# Antibody Fv replacements against a DUF370 domain-containing protein

The target is a DUF370 domain-containing protein from Bacillota: MFIHIGNNNTVLVKDIIAILDKDTVESSETTKNFIERLIKKGLLFNFEDKEIKSYVIIGSDNKNSKYGLYTSSISSQALYQRINR

The starting Fv, numbered sequentially along each chain: VH: EVQLLESGGGLVQPGGSLRLSCAASGFTDDVHLMSWVRQAPGKGLEWVSSITNEGGLTYYADSVKGRFTISRDNSKNTLYLQMNSLRAEDTAVYYCARLPYFPLFSKKPNAVWGQGTTVTVSS VL: QAVLTQPASLSASPGASASLTCTLRSGFNVGDRAIYWYQQKPGSPPQYLLRYSSKSNKQQGSGVPSRFSGSKDASANAGILLISGLQSEDEADYYCMIIHDNSYVFGGGTKLTVL

Structure prediction before any mutation:
């Protein structure tokens, strides 16, 4: 199952490791540092400076995939509702 | 204090090649992209290419794709631009710059630019 | 058809204010992205001034005086750089920039003359 996460980005639900609210990320130094490490490694897939409401962390079990990061202008709450219906 | 210094510019014929270098001193670890931005004589700024901090991803303007290659050597704090198949419209001052990549986490606005190196492509 | 449009020139008196516009092409919305501003004096490289997304999401460049500020005009689909209390050293070229589609996009620049 695919879902739209905004900004013309579509991801497989099974690949989603976490959807983090912007405020949750910004209030936690540990979480900020994790996101920052992904960005520094070049794993931010949507390079566009729009208003961020959530972070979508993806991964895969296959050997061609690693952690990836998308930013979304859709809230984490709205994205979870899309996954559930 | 971060400083950027470009070198490698010069006069070259159309179809020729040049390699630009950008030496960084006082390098800071942040989420900016090391970038090349050029400015043709009497014209505005034009982004050319960027590379992520650890070199995992590269980005190019359409006008240079397939001809220019950006790279970096983090052990030497040096950024490179290999320019092949040069054309007259590539004539410009080439700046090395740190451009915002993910501004939400930028702890300092270290948008530092070098002094530029001049590339002239002329018959 | 340019993504960002800036007027080629603007003049203002010392002590006055200057309002520099950066208009996004139709199909873009100024309300959903940051506008970056750079200053370039003759013979010098550009310098970062500031970024403006909203009142709560903005950033002043290091050492940039508070008389430089950003805003947006949604009805004009434009970012605005306001320079109050103009000084002779503010005479320069000013560029706006956005991030779009894995690219950095600069406006054509405005030459500000302080008379």
């Amino acid at each position: 199952m695919f879902i739209h996460i905004g900004n013309n980005n579509t991801v497989l639900v099974k690949d989603i490791i976490a959807i983090l609210d912007k405020d949750t990320v910004e209030s936690s130094e540990t979480t900020k540092n994790f996101i920052e490490r992904l960005i520094k490694k070049g794993l931010l897939f949507n390079f566009e400076d729009k208003e961020i409401k959530s972070y979508v962390i993806i991964g895969s079990d296959n050997k061609n995939s690693k952690y990836g990061l998308y930013t979304s202008s859709i809230s984490s709450q709205a994205l979870y509702q899309r996954i559930n219906r | 204090e971060v400083q950027l210094l470009e070198s490698g510019g010069g006069l070259v014929q159309p179809g020729g090649s040049l390699r630009l270098s950008c030496a960084a001193s006082g390098f800071t670890d942040d989420v900016h992209l090391m970038s090349w931005v050029r400015q043709a004589p009497g014209k505005g700024l034009e982004w050319v290419s960027s590379i992520t901090n650890e070199g995992g991803l590269t980005y190019y303007a359409d006008s240079v794709k397939g001809r220019f290659t950006i790279s970096r050597d983090n052990s030497k704090n040096t950024l490179y631009l290999q320019m092949n198949s040069l054309r007259a419209e590539d004539t410009a001052v080439y700046y090395c710059a740190r451009l915002p990549y993910f501004p939400l986490f930028s702890k300092k606005p270290n948008a530092v630019w070098g002094q530029g190196t001049t590339v002239t492509v002329s018959s | 058809q340019a993504v960002l449009t800036q007027p080629a020139s603007l003049s203002a008196s010392p002590g006055a204010s200057a309002s520099l516009t950066c208009t996004l092409r139709s199909g873009f919305n100024v309300g959903d992205r940051a506008i970056y501003w750079y200053q370039q004096k003759p013979g010098s490289p550009p310098q970062y001034l500031l970024r403006y997304s909203s009142k709560s999401n903005k950033q002043q460049g290091s050492g940039v005086p508070s008389r430089f500020s950003g805003s947006k005009d949604a009805s004009a689909n434009a970012g605005i750089l306001l320079i109050s209390g103009l000084q002779s050293e503010d005479e320069a070229d000013y560029y706006c920039m956005i991030i779009h589609d894995n690219s950095y996009v600069f406006g054509g620049g405005t030459k500000l003359t302080v008379l």

All structures and effects on binding here are computed predictions rather than measurements.

## VH V31K and VL Y36N

The VH V31K, VL Y36N variant is predicted to bind about as well as the starting design, which remains the current lead. VH Val31 rests against target Glu36 and Lys40, whereas lysine finds no steady partner. VL Asn36 loses the tyrosine's hydrogen bond to target Asp49, but VL Arg51 gains a salt bridge there, perhaps compensating.

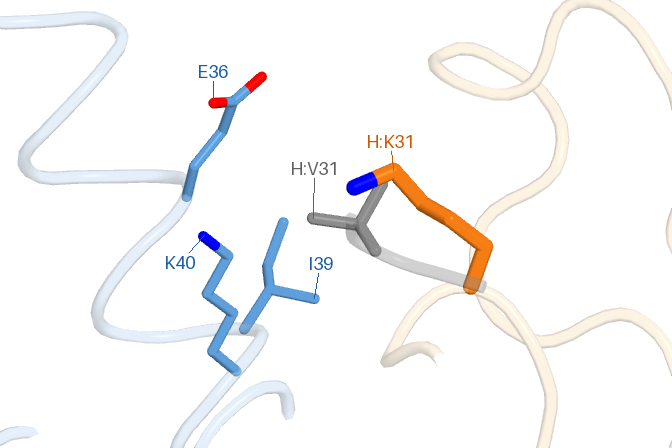
VH V31K, with the old side chain gray, the new one orange, and target Glu36, Ile39 and Lys40 blue. In every panel, a dashed line is a polar contact in that particular model; the discussion ignores those that don't recur across predictions.

## VH Y101K and VH F102P

If VH Y101K and F102P go ahead, the current lead is only expected to be matched, so it stays. VH Lys101 keeps target Leu44 but loses Ile39 and Phe47, and VH Pro102 trades a largely hydrophobic patch for target Asp49. Neighbors may cover the loss: VH Pro103 reaches target Ile39 and Ile52, and VH Phe105 reaches target Tyr55.

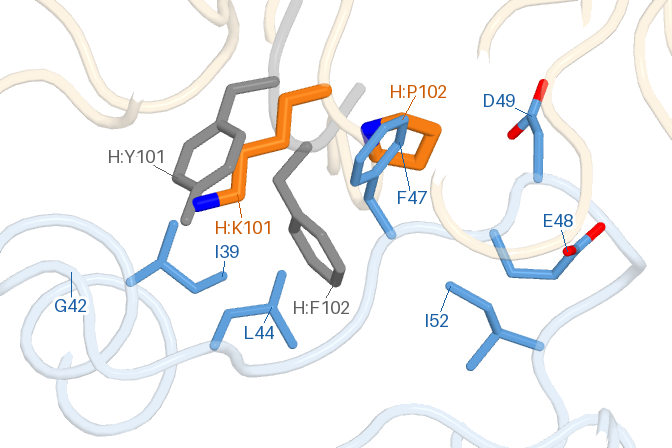
VH Y101K and F102P with target Ile39, Leu44, Phe47, Asp49 and Ile52.

## VH Y101W and VH F102Y

VH Y101W and F102Y give a binder predicted to be on par with the current lead, and neither is kept. Tryptophan still covers target Leu44 and Phe47, though not Ile39, while VH Tyr102 holds none of the phenylalanine's contacts steadily. The contacts don't explain why this costs so little.

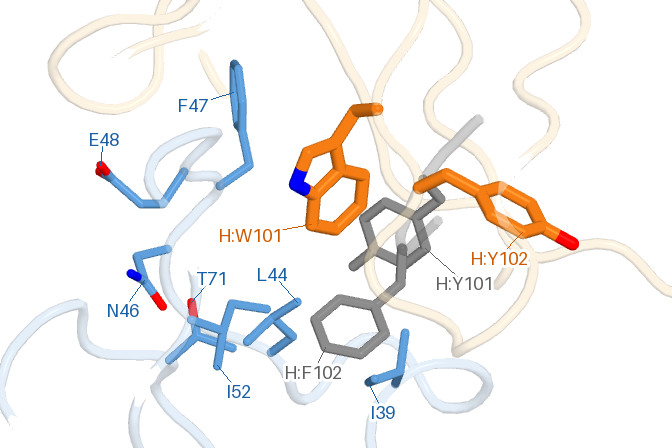
VH Y101W and F102Y with target Ile39, Leu44, Phe47, Ile52 and Thr71.

## VL H100T and VL S103Y

In the modelled complex, the VL H100T, S103Y variant binds about as favorably as the current lead, which stands. VL His100 only grazes target Glu48, and threonine makes no lasting contact. Either residue at VL 103 merely brushes target Phe47, so both positions look peripheral.

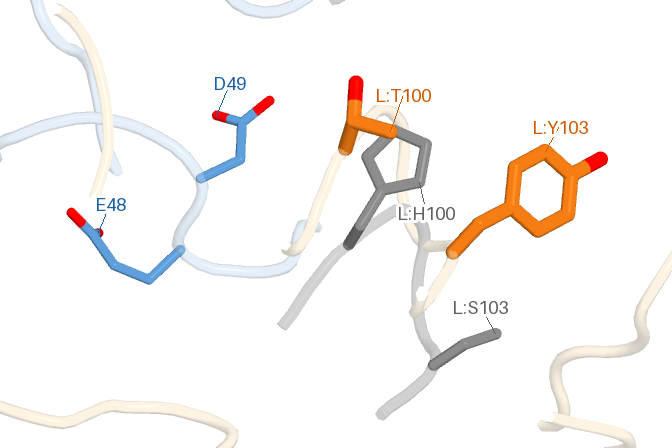
VL H100T and S103Y with target Glu48 and Asp49.

## VH G56I and VL D101N

Set against the current lead, the VH G56I, VL D101N variant is predicted to bind better, and both replacements carry forward. VH Gly56 only skims target Lys41, while isoleucine supplies a side chain that reaches target Leu43 and Asn64. VL Asn101 removes a negative charge near target Glu48 and gains a backbone hydrogen bond with it. VH Tyr59 also now bonds to the target Phe45 backbone. Either replacement could be responsible.

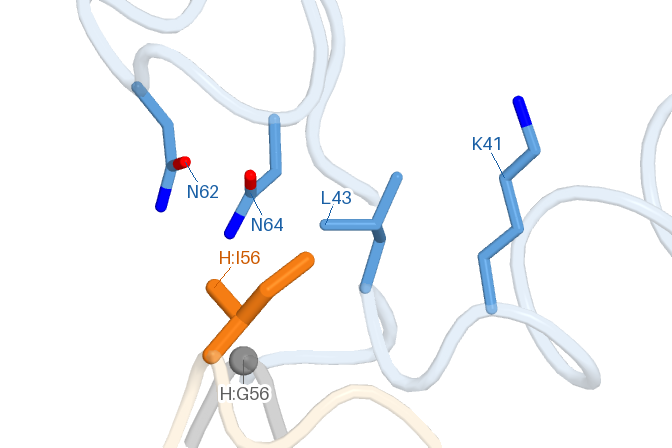
VH G56I with target Lys41, Leu43, Asn62 and Asn64, the old binder overlaid on the new pose.

## VH L57F and VL N102S

With VH L57F and VL N102S, the current lead is expected to be outperformed, so both are adopted. VH Leu57 touches target Phe45, and the broader ring extends across Leu43 and Leu44 too. VL Ser102 gives up the asparagine's contacts with target Phe45 and Asn46 but pairs backbone to backbone with Phe47. Together these gains seem to outweigh losing the current lead's salt bridge between VL Arg51 and target Asp49.

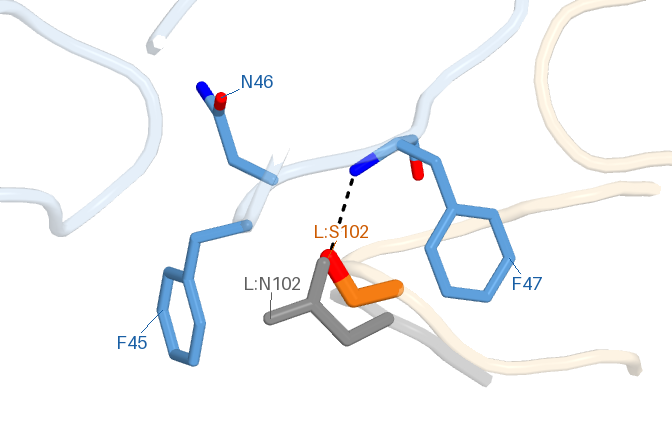
VL N102S with target Phe45, Asn46 and Phe47.

## VH Y101R and VL Y36N

VH Y101R and VL Y36N make a far poorer predicted binder than the current lead and are dropped. VH Tyr101 lies against target Ile39, Gly42, Leu44 and Phe47 and hydrogen-bonds to the Leu44 backbone. Arginine loses target Ile39 and Gly42 and bonds to the Asn46 backbone instead. VL Asn36 forfeits only a glancing contact with target Asp49, so I suspect mainly the arginine.

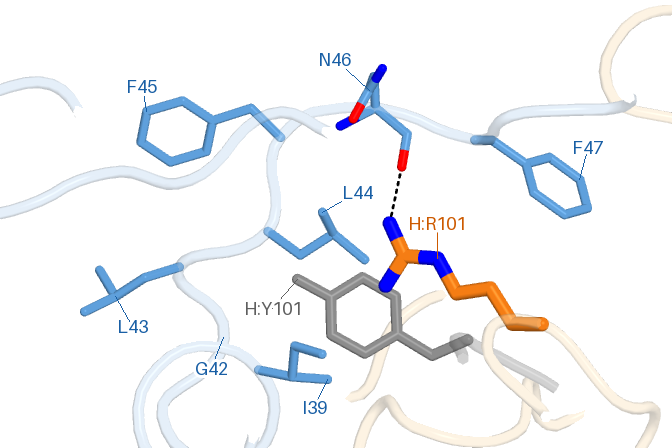
VH Y101R with target Ile39, Gly42, Leu44, Asn46 and Phe47.

## VH Y101K and VL S102N

Modelled with the target, the VH Y101K, VL S102N variant binds far less favorably than the current lead and is set aside. It removes the well-seated tyrosine and restores the earlier asparagine. The complex cannot be placed reliably, so there are no new contacts to interpret.

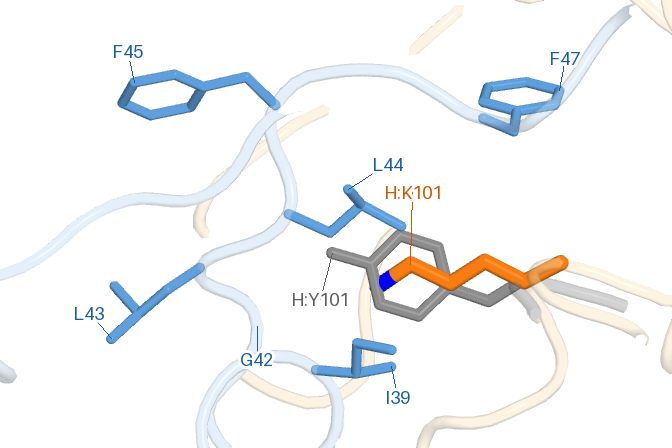
VH Y101K with target Ile39, Gly42, Leu44 and Phe47.

## VH I56R and VH Y101K

The VH I56R, Y101K variant's predicted binding is judged far worse than that of the current lead, which stays. Charged side chains displace both the tyrosine and the isoleucine beside target Leu43 and Asn64. They may suit these partly hydrophobic surroundings poorly, but the arrangement is too uncertain to tell.

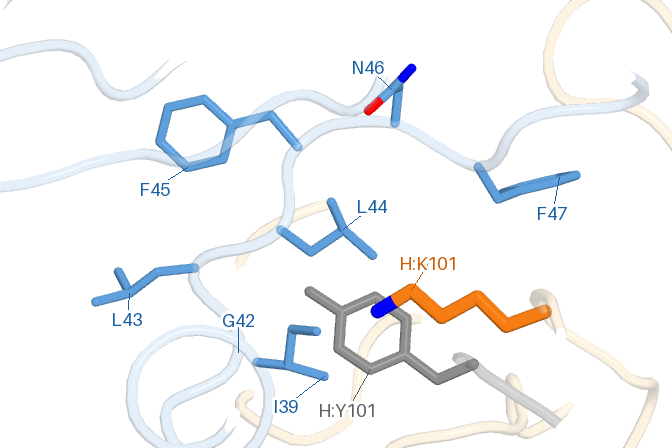
VH Y101K with target Ile39, Leu44, Asn46 and Phe47.

## VH E54N and VH F57N

If VH E54N and F57N go in, the current lead is expected to remain much the better binder, so neither is kept. VH Asn54 turns a faint contact with target Lys41 into a hydrogen bond to its backbone. VH Asn57, however, hardly reaches the target Leu43 to Phe45 stretch that phenylalanine covers, and that lost packing probably matters more.

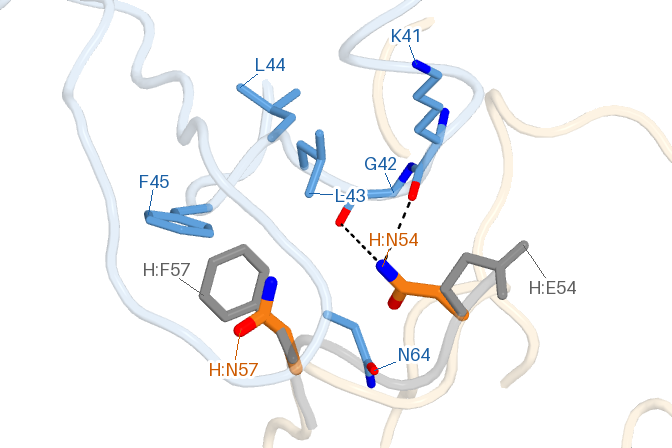
VH E54N and F57N with target Lys41, Leu43, Leu44, Phe45 and Asn64.

## VH F102S and VL Y104F

With VH F102S and VL Y104F, the binder is predicted to be poorer than the current lead, which stands. Either ring at VL 104 meets target Phe47, but VH Ser102 abandons target Ile39, Leu44 and Ile52. Although VH Pro103 partly fills in, VH Tyr101 loses its backbone hydrogen bond and some packing, suggesting that the disturbance spreads along CDR-H3.

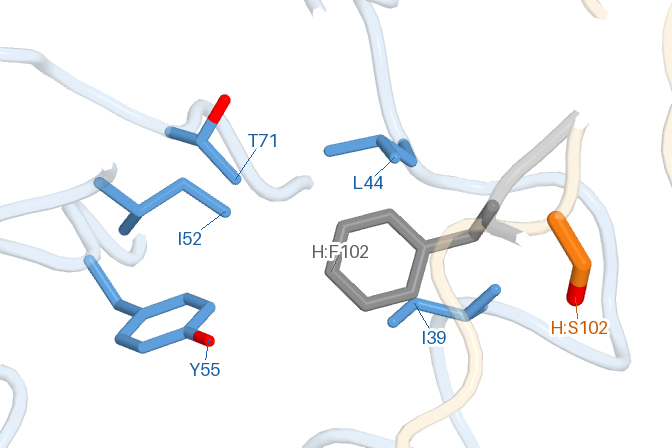
VH F102S with target Ile39, Leu44, Ile52, Tyr55 and Thr71.

## VL A34G and VL K55D

In the computed complex, the VL A34G, K55D variant binds more favorably than the current lead and succeeds it. VL Ala34 simply leans on target Asp49, whereas glycine forms a backbone-to-backbone hydrogen bond with it, perhaps because losing the methyl allows a closer approach. The VL Arg51 salt bridge to that aspartate also returns. Neither residue at VL 55 touches the target steadily, though a longer-range charge effect is possible.

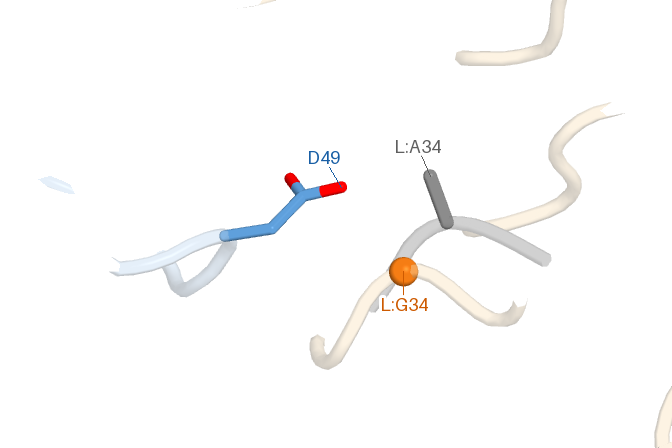
VL A34G with target Asp49.

## VH F102V and VL R33S

Compared with the current lead, the VH F102V, VL R33S variant is predicted to bind worse and is dropped. The smaller valine keeps target Ile39 but loses Leu44 and Ile52. Serine removes both the packing and the like-charge encounter between VL Arg33 and target Lys50. Any electrostatic relief appears too small to repay the lost contacts.

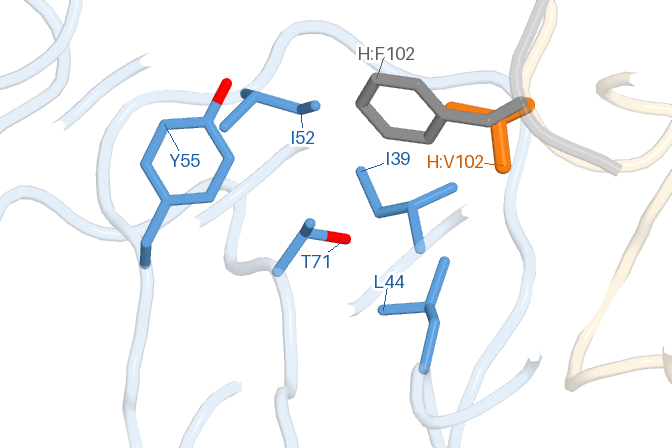
VH F102V with target Ile39, Leu44 and Ile52.

## VH L33F and VH F105N

If VH L33F and F105N are made, the current lead remains the better predicted binder and is retained. Either residue at VH 33 contacts target Phe47. VH Asn105 loses the ring's hold on Glu36 and Ile39 in the target helix, and VH Phe102 also slips off target Ile39. Poorer coverage of that helix is a plausible cause.

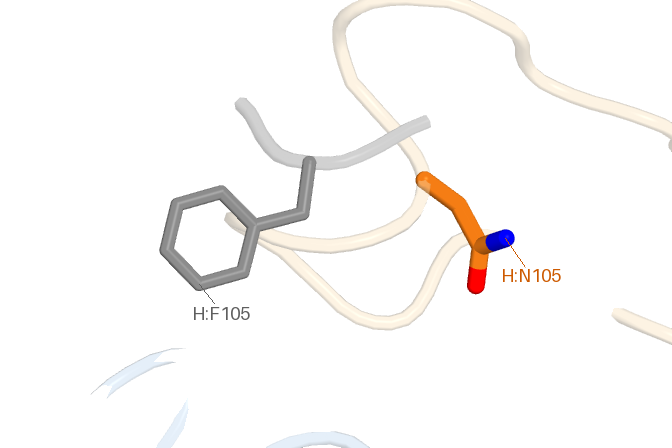
VH F105N, the old binder overlaid on the new pose, with no target residue near enough to draw.

## VH Y101P and VL I99F

VH Y101P and VL I99F yield a far poorer predicted binder than the current lead and are not kept. Both new residues contact only target Phe47. Proline gives up the tyrosine's wider packing and hydrogen bond, while phenylalanine loses the isoleucine's contacts with target Glu48 and Asp49. CDR-H2 contacts loosen too, suggesting a broader shift.

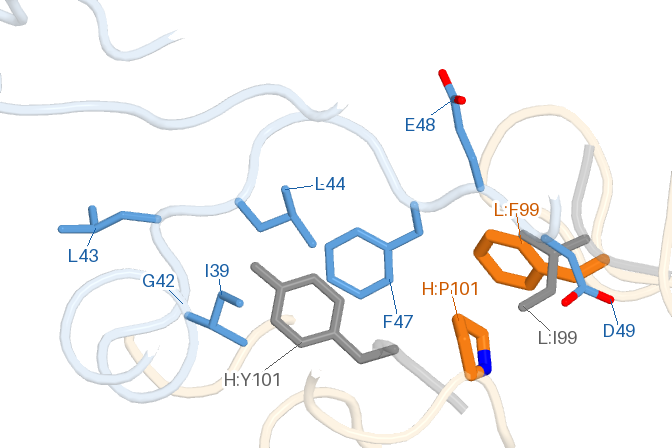
VH Y101P and VL I99F with target Ile39, Leu44, Phe47, Glu48 and Asp49.

## VH F57I and VL R33K

As modelled, the VH F57I, VL R33K variant binds less favorably than the current lead, which stays. VH Phe57 spans target Gly42 through Phe45, but isoleucine reaches only Phe45. VL Lys33 exchanges the arginine's proximity to target Lys50 for a salt bridge with target Glu48, which apparently cannot make up for the missing ring.

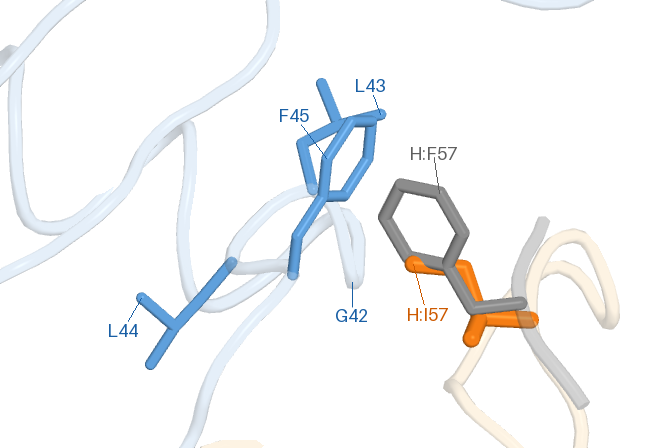
VH F57I with target Gly42, Leu43, Leu44 and Phe45.

## VH Y101K and VH K108I

Against the current lead, the VH Y101K, K108I variant's predicted binding is judged far worse, and it is dropped. VH Lys101 keeps target Leu44, Phe47 and even the backbone hydrogen bond, but loses target Ile39 and Gly42. Neither residue at VH 108 makes steady contact, which points to the tyrosine's broad packing as important in this design.

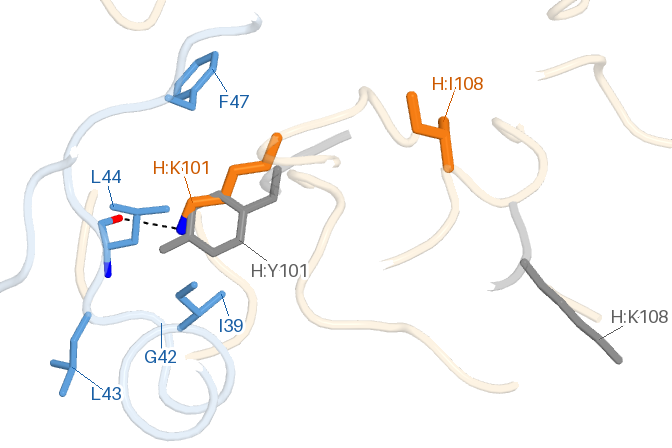
VH Y101K and K108I with target Ile39, Gly42, Leu44 and Phe47.

## The final design and what the target wants

The best design combines VH G56I and L57F with VL A34G, K55D, D101N and N102S. It is predicted to bind far better than the start, with a confidently modelled interface.

Its sequence: VH: EVQLLESGGGLVQPGGSLRLSCAASGFTDDVHLMSWVRQAPGKGLEWVSSITNEGIFTYYADSVKGRFTISRDNSKNTLYLQMNSLRAEDTAVYYCARLPYFPLFSKKPNAVWGQGTTVTVSS VL: QAVLTQPASLSASPGASASLTCTLRSGFNVGDRGIYWYQQKPGSPPQYLLRYSSDSNKQQGSGVPSRFSGSKDASANAGILLISGLQSEDEADYYCMIIHNSSYVFGGGTKLTVL

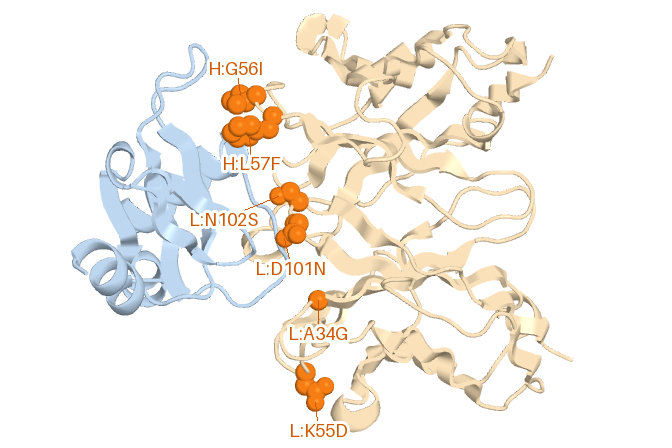
The final complex, with the target pale blue, the binder pale orange and side chains that differ from the start as orange spheres.

The predictions favor aromatic coverage of target Ile39 and the Gly42 to Phe47 loop, supplied by VH Phe57, Tyr101, Phe102 and Phe105, with hydrophobic VH Ile56 alongside. VH Leu33 and Tyr59 and VL Ile99 and Tyr104 surround target Phe47. Along target Phe47 to Asp49, they favor small or neutral polar residues that allow backbone hydrogen bonds, namely VL Gly34, Asn101 and Ser102, while VL Tyr36 and Arg51 engage the aspartate.

They argue against charged residues or proline at VH 101, and against smaller, nonaromatic side chains at VH 57, 102 and 105. Replacements come in pairs throughout, so these individual preferences are inferences. They also seem to depend on context: the starting design tolerates VH Lys101 with Pro102, whereas every later variant lacking VH Tyr101 is predicted to bind far worse.